# Reading the Interface of a Minibinder for an S41 Peptidase

Our starting design is a 66-residue minibinder built from strands, modelled against an S41 family peptidase from Bacillales.

Target: MELKEKHERLLDENHAERENWTQILALYEYGETDDGQEVRFRFYQKVDYQPVYSVRKLNEETLLMTMTDFADSDSIIRMMDEHKDLLESMENWIIDVRVNYGGGDASYFNLLPYLMPEEGAELADPDEKMLFNCTEANSRRQLESVKEQIKGVKDEQTLVFLSVWQREWERNRGKGFVEFDFSEFFPDTFVKGKSEPKSIIVMTDVFCGSAGDSFVEACKKSSKITVMGRPTAGLNDYANLAIQRWDEGYELWYPTSRLSRIDHGRGMTGVGIEPHIYIPWTPLHLEEDVDLAAALKLVDSNLPTY

Starting design: FFYYYMYLKRRGDDDDTLMLELEGEDDDDRVIRVKNSLGDEIIIIQNDNNDFKLIIFYPDDRRRRR

The binder's first strand pairs backbone to backbone with target Gly249, Glu251 and Trp253, and its second with target Arg40 and Arg42. Later strands cover target Phe41, Trp246, Tyr250, Leu252 and Tyr254.

Every structure and outcome here is a computed prediction, not a measurement. Each candidate edits binder residues in the best design so far and is compared with that design.

## Candidate 1

Tyr7 rests on target Leu241 and Trp253, Arg10 on target Tyr250, and Asp51 grazes target Arg140 and Arg141. Would Tyr7→Trp/Arg10→Pro/Asp51→Glu mature affinity?

Result: Yes, predicted affinity improves, and all three edits carry forward.

Trp7 keeps Leu241 and the backbone pairing, while Pro10 keeps Tyr250. The longer Glu51 forms salt bridges with both arginines, a plausible benefit, though no edit is isolated.

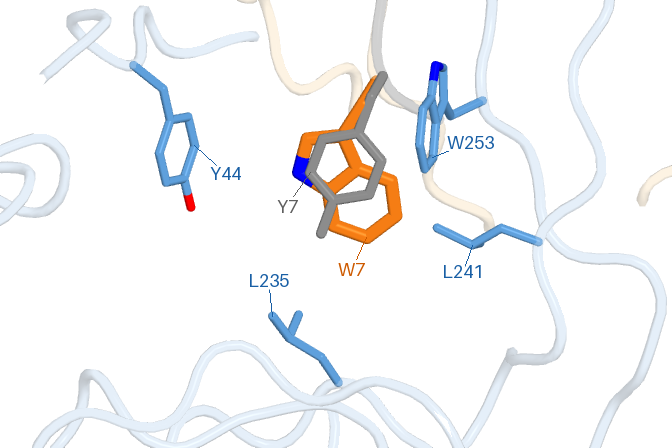
Tyr7→Trp near target Leu241 and Trp253, with the old side chain gray, the new orange and target residues blue. The close-ups each come from a single predicted structure, whose polar contacts are dashed; the text goes by what most predictions agree on, which may be fewer bonds.

## Candidate 2

Tyr5 hydrogen-bonds to the target backbone at Leu235 and Tyr238; Phe52 lies against target Gln244, Trp246, Leu252 and Tyr254. Is binding increased, decreased or unchanged by Tyr5→Phe/Phe52→Met?

Result: Sharply decreased, in the prediction.

The pose shifts. Phe5 lacks the hydroxyl for those bonds, and Met52 loses packing against Trp246. Either loss could matter.

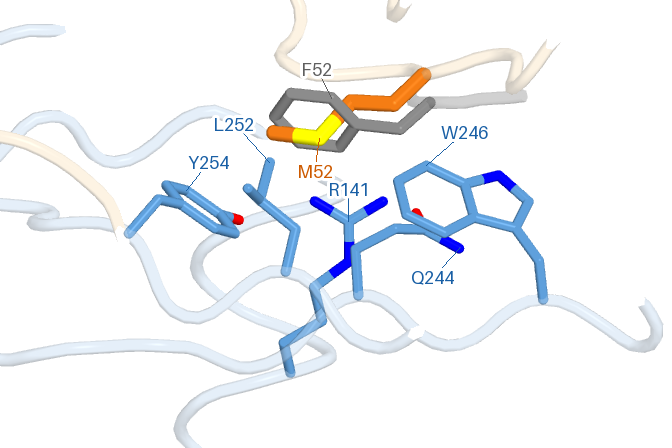
Phe52→Met among target Gln244, Trp246, Leu252 and Tyr254.

## Candidate 3

Phe2 touches target Ile262, Arg11 lies along target Glu248 to Tyr250, and Glu21 contacts target Arg40 and salt-bridges to target Arg42. Does binding rise after Phe2→Asp/Arg11→Ile/Glu21→Gln?

Result: No, predicted binding falls.

In a shifted pose, Asp2 retains Ile262 and Ile11 reaches target Arg245 and Glu251. Neutral Gln21 keeps only its backbone bond, which may explain the decline.

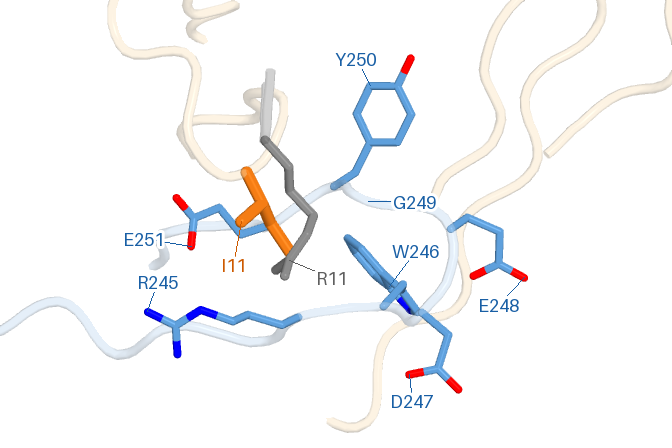
Arg11→Ile beside the target stretch from Arg245 to Glu251.

## Candidate 4

Trp7 sits on target Leu241, and Arg11 pairs with the backbone of target Gly249. Will Trp7→Tyr/Arg11→Tyr let the binder engage more strongly?

Result: No, about as strongly in the model, so neither edit is kept.

Tyr7 regains packing against target Trp253, and Tyr11 covers target Gly249 to Glu251. Backbone pairing survives at both positions, perhaps explaining the tolerance.

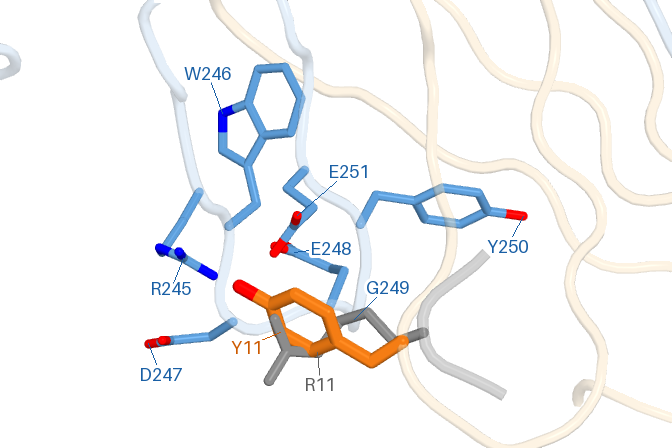
Arg11→Tyr near target Gly249, Tyr250 and Glu251.

## Candidate 5

Ile32 contacts target Val39, while Asn50 hydrogen-bonds to target Asn133, Thr135 and Asn138. Would Ile32→Lys/Asn50→Thr count as affinity maturation?

Result: No, predicted affinity erodes severely.

The binder cannot be placed reliably, so its new contacts are unknown. Lysine may bring charge into a greasy contact, and threonine may fail to replace the amide's hydrogen bonds.

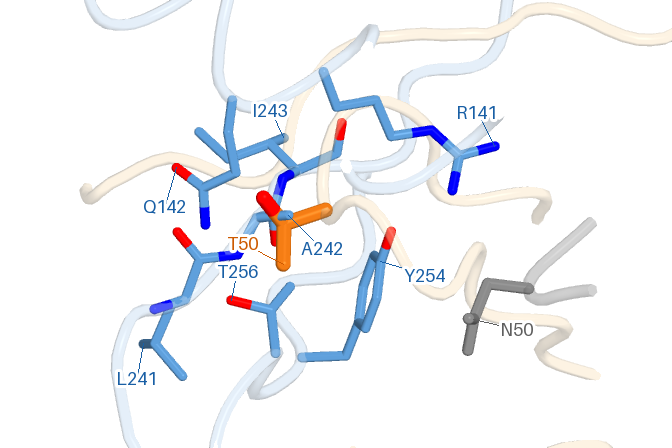
Asn50→Thr, laid onto the earlier design's pose, near target Arg141 and Tyr254.

## Candidate 6

Met6 meets target Leu252 and Tyr254, Lys9 target Glu251 and Trp253, and Val34 target Phe41. Should we classify binding after Met6→Ile/Lys9→Glu/Val34→Ile as increased, decreased or unchanged?

Result: Predicted binding is greatly decreased.

No trustworthy pose emerges. Glu9 might repel target Glu251, or the isoleucines might fit poorly, but we cannot separate these possibilities.

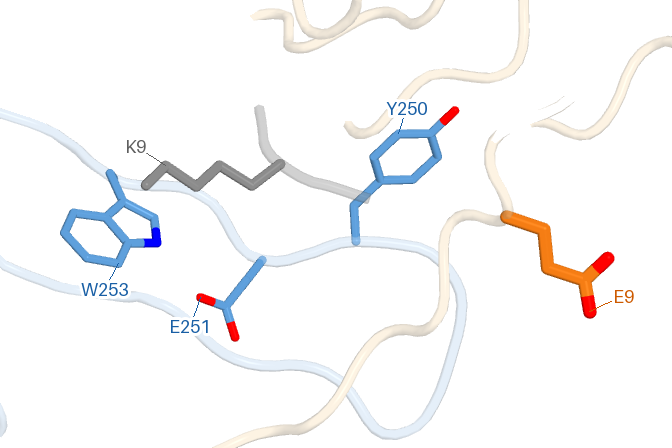
Lys9→Glu, overlaid on the earlier design's pose, beside target Glu251 and Trp253.

## Candidate 7

Tyr4 lies against target Tyr238 and Pro255, Gly24 has no steady partner, and Arg30 touches target Thr33. Does Tyr4→Asp/Gly24→Trp/Arg30→Gln raise binding?

Result: No, computed binding falls.

Asp4 keeps Tyr238 but loses Pro255, while Trp24 and Gln30 make no lasting contact. Aromatic rings stack well against proline, so removing this one is a plausible cost.

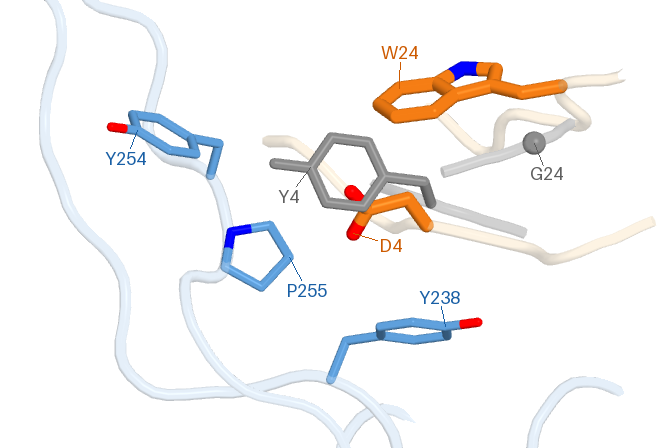
Tyr4→Asp and Gly24→Trp, with target Tyr238, Tyr254 and Pro255.

## Candidate 8

Tyr3 touches target Thr269, Pro10 meets target Tyr250, and Glu25 salt-bridges to target Arg258. Will Tyr3→Arg/Pro10→Ser/Glu25→Gln strengthen engagement?

Result: No, modelled strength is about the same, and the edits are dropped.

Arg3 and Ser10 preserve the packing, although Arg3 approaches the like charge of target Arg40. Gln25 loses the bridge, suggesting that it is dispensable.

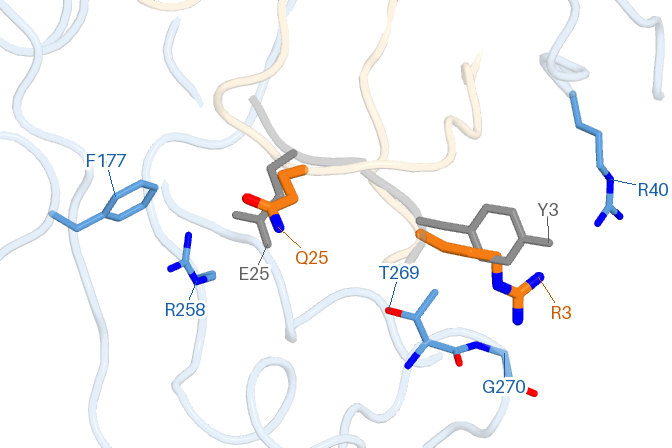
Tyr3→Arg and Glu25→Gln, with target Arg40, Arg258 and Thr269.

## Candidate 9

Phe2 still touches target Ile262, and Arg11 the target's Glu248 to Tyr250 turn. Would Phe2→Asp/Arg11→Ile be an affinity-maturing change?

Result: Yes, predicted affinity matures, giving a new best design so far.

Asp2 keeps Ile262. Ile11 holds the backbone bond and lies over target Gly249 to Glu251, where a compact hydrophobic group may fit well. Either edit could supply the gain. Candidate 3 differs only by Glu21→Gln, so that edit is costly in this setting.

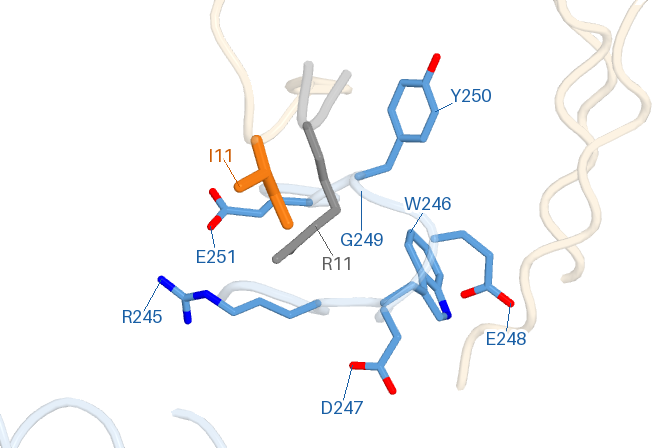
Arg11→Ile beside target Gly249, Tyr250 and Glu251.

## Candidate 10

Asp16 brushes target Lys46, Glu23 skims target Gln37, and Leu54 rests on target Trp246 and Tyr250. Does Asp16→Glu/Glu23→Pro/Leu54→Ile leave binding increased, decreased or unchanged?

Result: Essentially unchanged in the prediction; nothing carries forward.

Glu16 grazes target Phe43, Pro23 settles against Gln37, and Ile54 adds target Glu248. Packing lost at binder Asp26 may offset these gains.

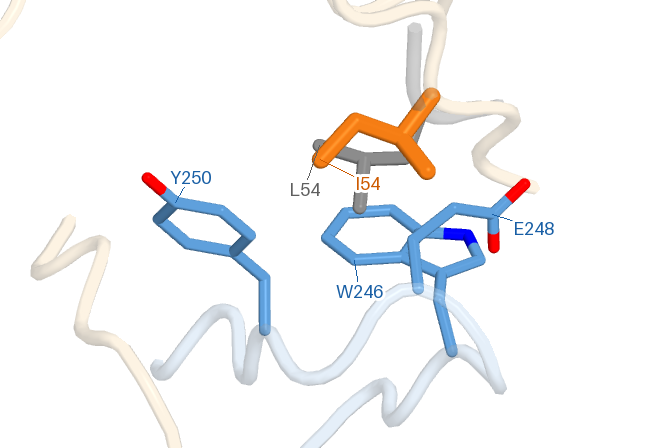
Leu54→Ile among target Trp246, Glu248 and Tyr250.

## Candidate 11

Leu18 lightly touches target Phe41 to Tyr44, Asp27 brushes target Phe177, and Arg30 now lacks a steady partner. Does binding rise with Leu18→Val/Asp27→Gly/Arg30→His?

Result: No, predicted binding falls steeply.

Val18 gains packing against target Phe41 and Phe43, while Gly27 and His30 hold no contact. The pose shifts, and binder Glu25 and Asp26 lose partners. Glycine may loosen their loop, but the contacts do not settle the cause.

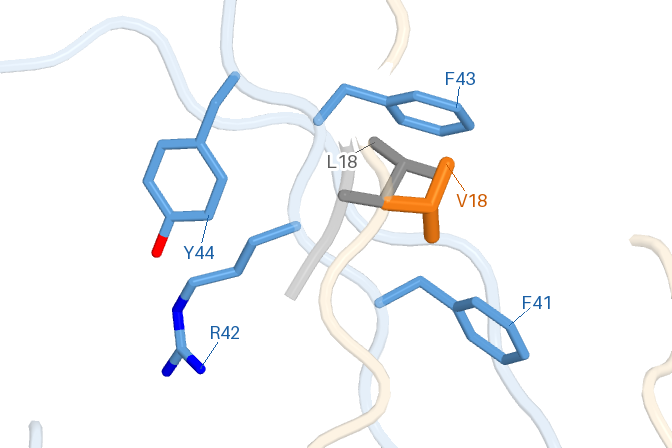
Leu18→Val near target Phe41 and Phe43.

## Candidate 12

Asp16 grazes target Lys46, Glu25 pairs with target Arg258, and Lys35 has no stable contact. Will Asp16→Glu/Glu25→Asp/Lys35→Arg give a stronger hold?

Result: No, the expected hold is similar, and the best design so far stands.

Glu16 reaches target Phe43, the shorter Asp25 loses the salt bridge, and Arg35 skims target Glu32. These charge-preserving edits may simply trade minor contacts.

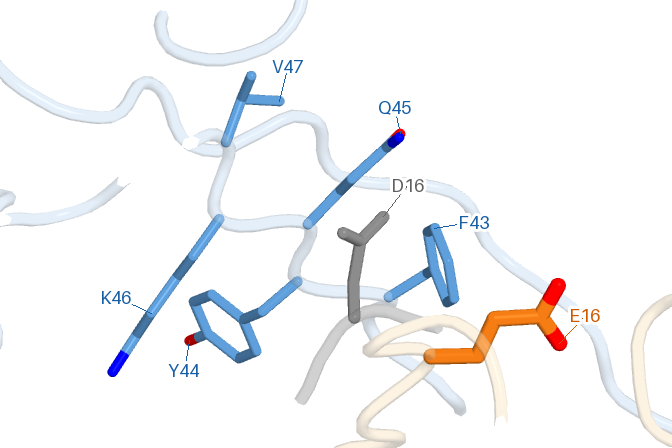
Asp16→Glu near target Phe43 and Lys46.

## Candidate 13

Tyr4 contacts target Tyr238 and Pro255, Glu21 target Arg40, and Val31 target Asp34. Would Tyr4→Trp/Glu21→Gln/Val31→Leu mature affinity?

Result: No, computed affinity erodes badly.

The binder shifts. Trp4 loses Tyr238 and the hydrogen bond to Pro255, Gln21 retains only backbone pairing, and Leu31 keeps Asp34. Tryptophan may be too bulky here, though Gln21 could share the blame.

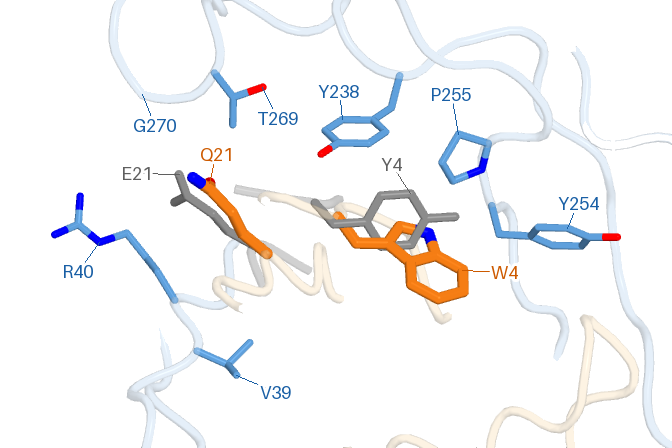
Glu21→Gln and Tyr4→Trp, with target Arg40, Tyr238 and Pro255.

## Candidate 14

Asp16 and Glu23 just reach target Lys46 and Gln37, respectively, and Glu25 bridges to target Arg258. Is binding increased, decreased or unchanged after Asp16→Ser/Glu23→Met/Glu25→Arg?

Result: About unchanged as modelled, so the edits are set aside.

Ser16 meets target Phe43, and Met23 brushes target Glu38. Arg25 sits near the like-charged Arg258 but bridges to target Asp263, which may compensate for the charge reversal.

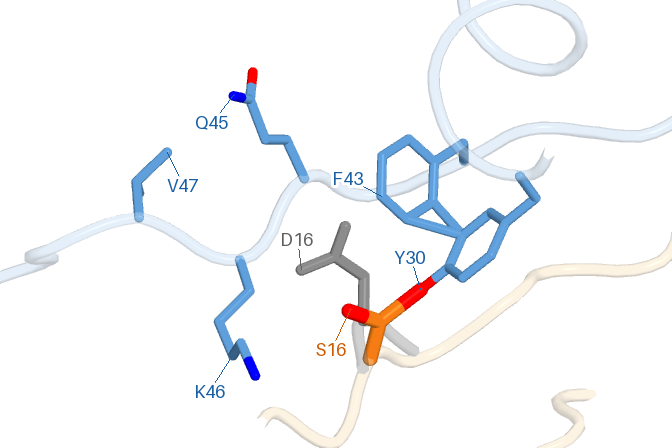
Asp16→Ser near target Phe43, Gln45 and Lys46.

## Candidate 15

Tyr4 contacts target Tyr238 and hydrogen-bonds to the backbone of target Pro255. Glu21 lies on target Arg40, and Asp26 touches target Phe177 and Tyr238 while bridging to target Arg258. Does binding rise after Tyr4→Phe/Glu21→Gln/Asp26→Pro?

Result: Yes, predicted binding rises, and all three edits are kept.

Phe4 and Pro26 both nestle against Tyr238 and Pro255, suggesting that nonpolar packing outweighs the lost polar bonds. Gln21 keeps its packing against Arg40 this time, so its earlier cost may depend on context or be masked here.

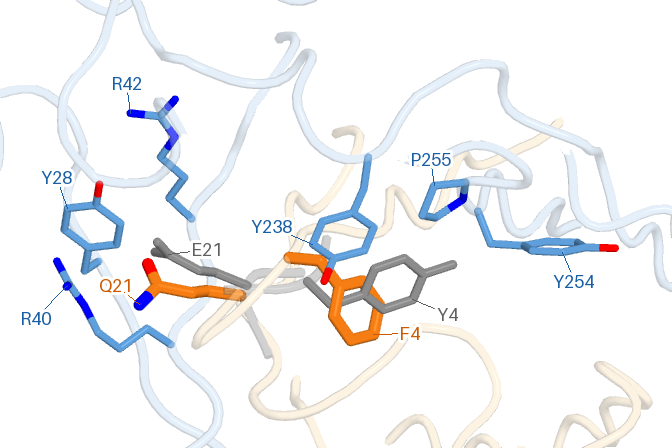
Glu21→Gln and Tyr4→Phe, with target Arg40, Arg42, Tyr238 and Pro255.

## Candidate 16

Tyr3 rests on target Thr269, and Pro26 on target Tyr238 and Pro255. Will Tyr3→Glu/Pro26→Ala let the binder engage more strongly?

Result: No, less strongly in the prediction.

Glu3 makes only glancing contact, and Ala26 has no steady partner. Since position 3 tolerates arginine in candidate 8, losing proline is a reasonable suspect, although glutamate may also contribute.

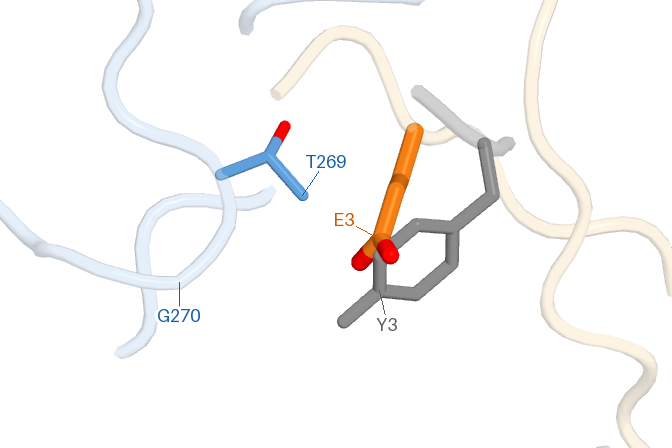
Tyr3→Glu beside target Thr269 and Gly270.

## What does this target want?

The overall best is candidate 15, predicted to bind far better than the start. It carries Phe2→Asp/Tyr4→Phe/Tyr7→Trp/Arg10→Pro/Arg11→Ile/Glu21→Gln/Asp26→Pro/Asp51→Glu.

Final design: FDYFYMWLKPIGDDDDTLMLQLEGEPDDDRVIRVKNSLGDEIIIIQNDNNEFKLIIFYPDDRRRRR

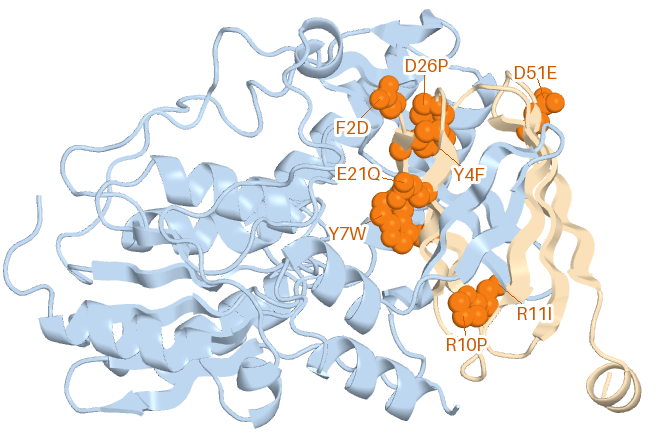
The final complex, with the target pale blue, the binder pale orange and side chains that differ from the start as orange spheres.

The predictions favor backbone pairing along two target edges, Gly249 to Trp253 and Arg40 to Gln45, backed by hydrophobic side chains. Binder Met6, Leu8, Phe52 and Leu54 cover the patch around target Tyr250 and Leu252, while binder Leu18, Ile32 and Val34 cover target Val39, Phe41 and Phe43.

On the binder, they also favor phenylalanine at 4 with proline at 26, tyrosine at 5, an aromatic ring at 7, isoleucine at 11 alongside aspartate at 2, asparagine at 50 and glutamate at 51. Positions 16, 23 and 25 accept varied chemistry.

They disfavor candidates with aspartate or tryptophan at 4, an acid at 9, glycine at 27, lysine at 32 or methionine at 52, and they treat glutamine at 21 as a risk that depends on accompanying edits. Because the edits come in groups, most of these single-position preferences remain inferences.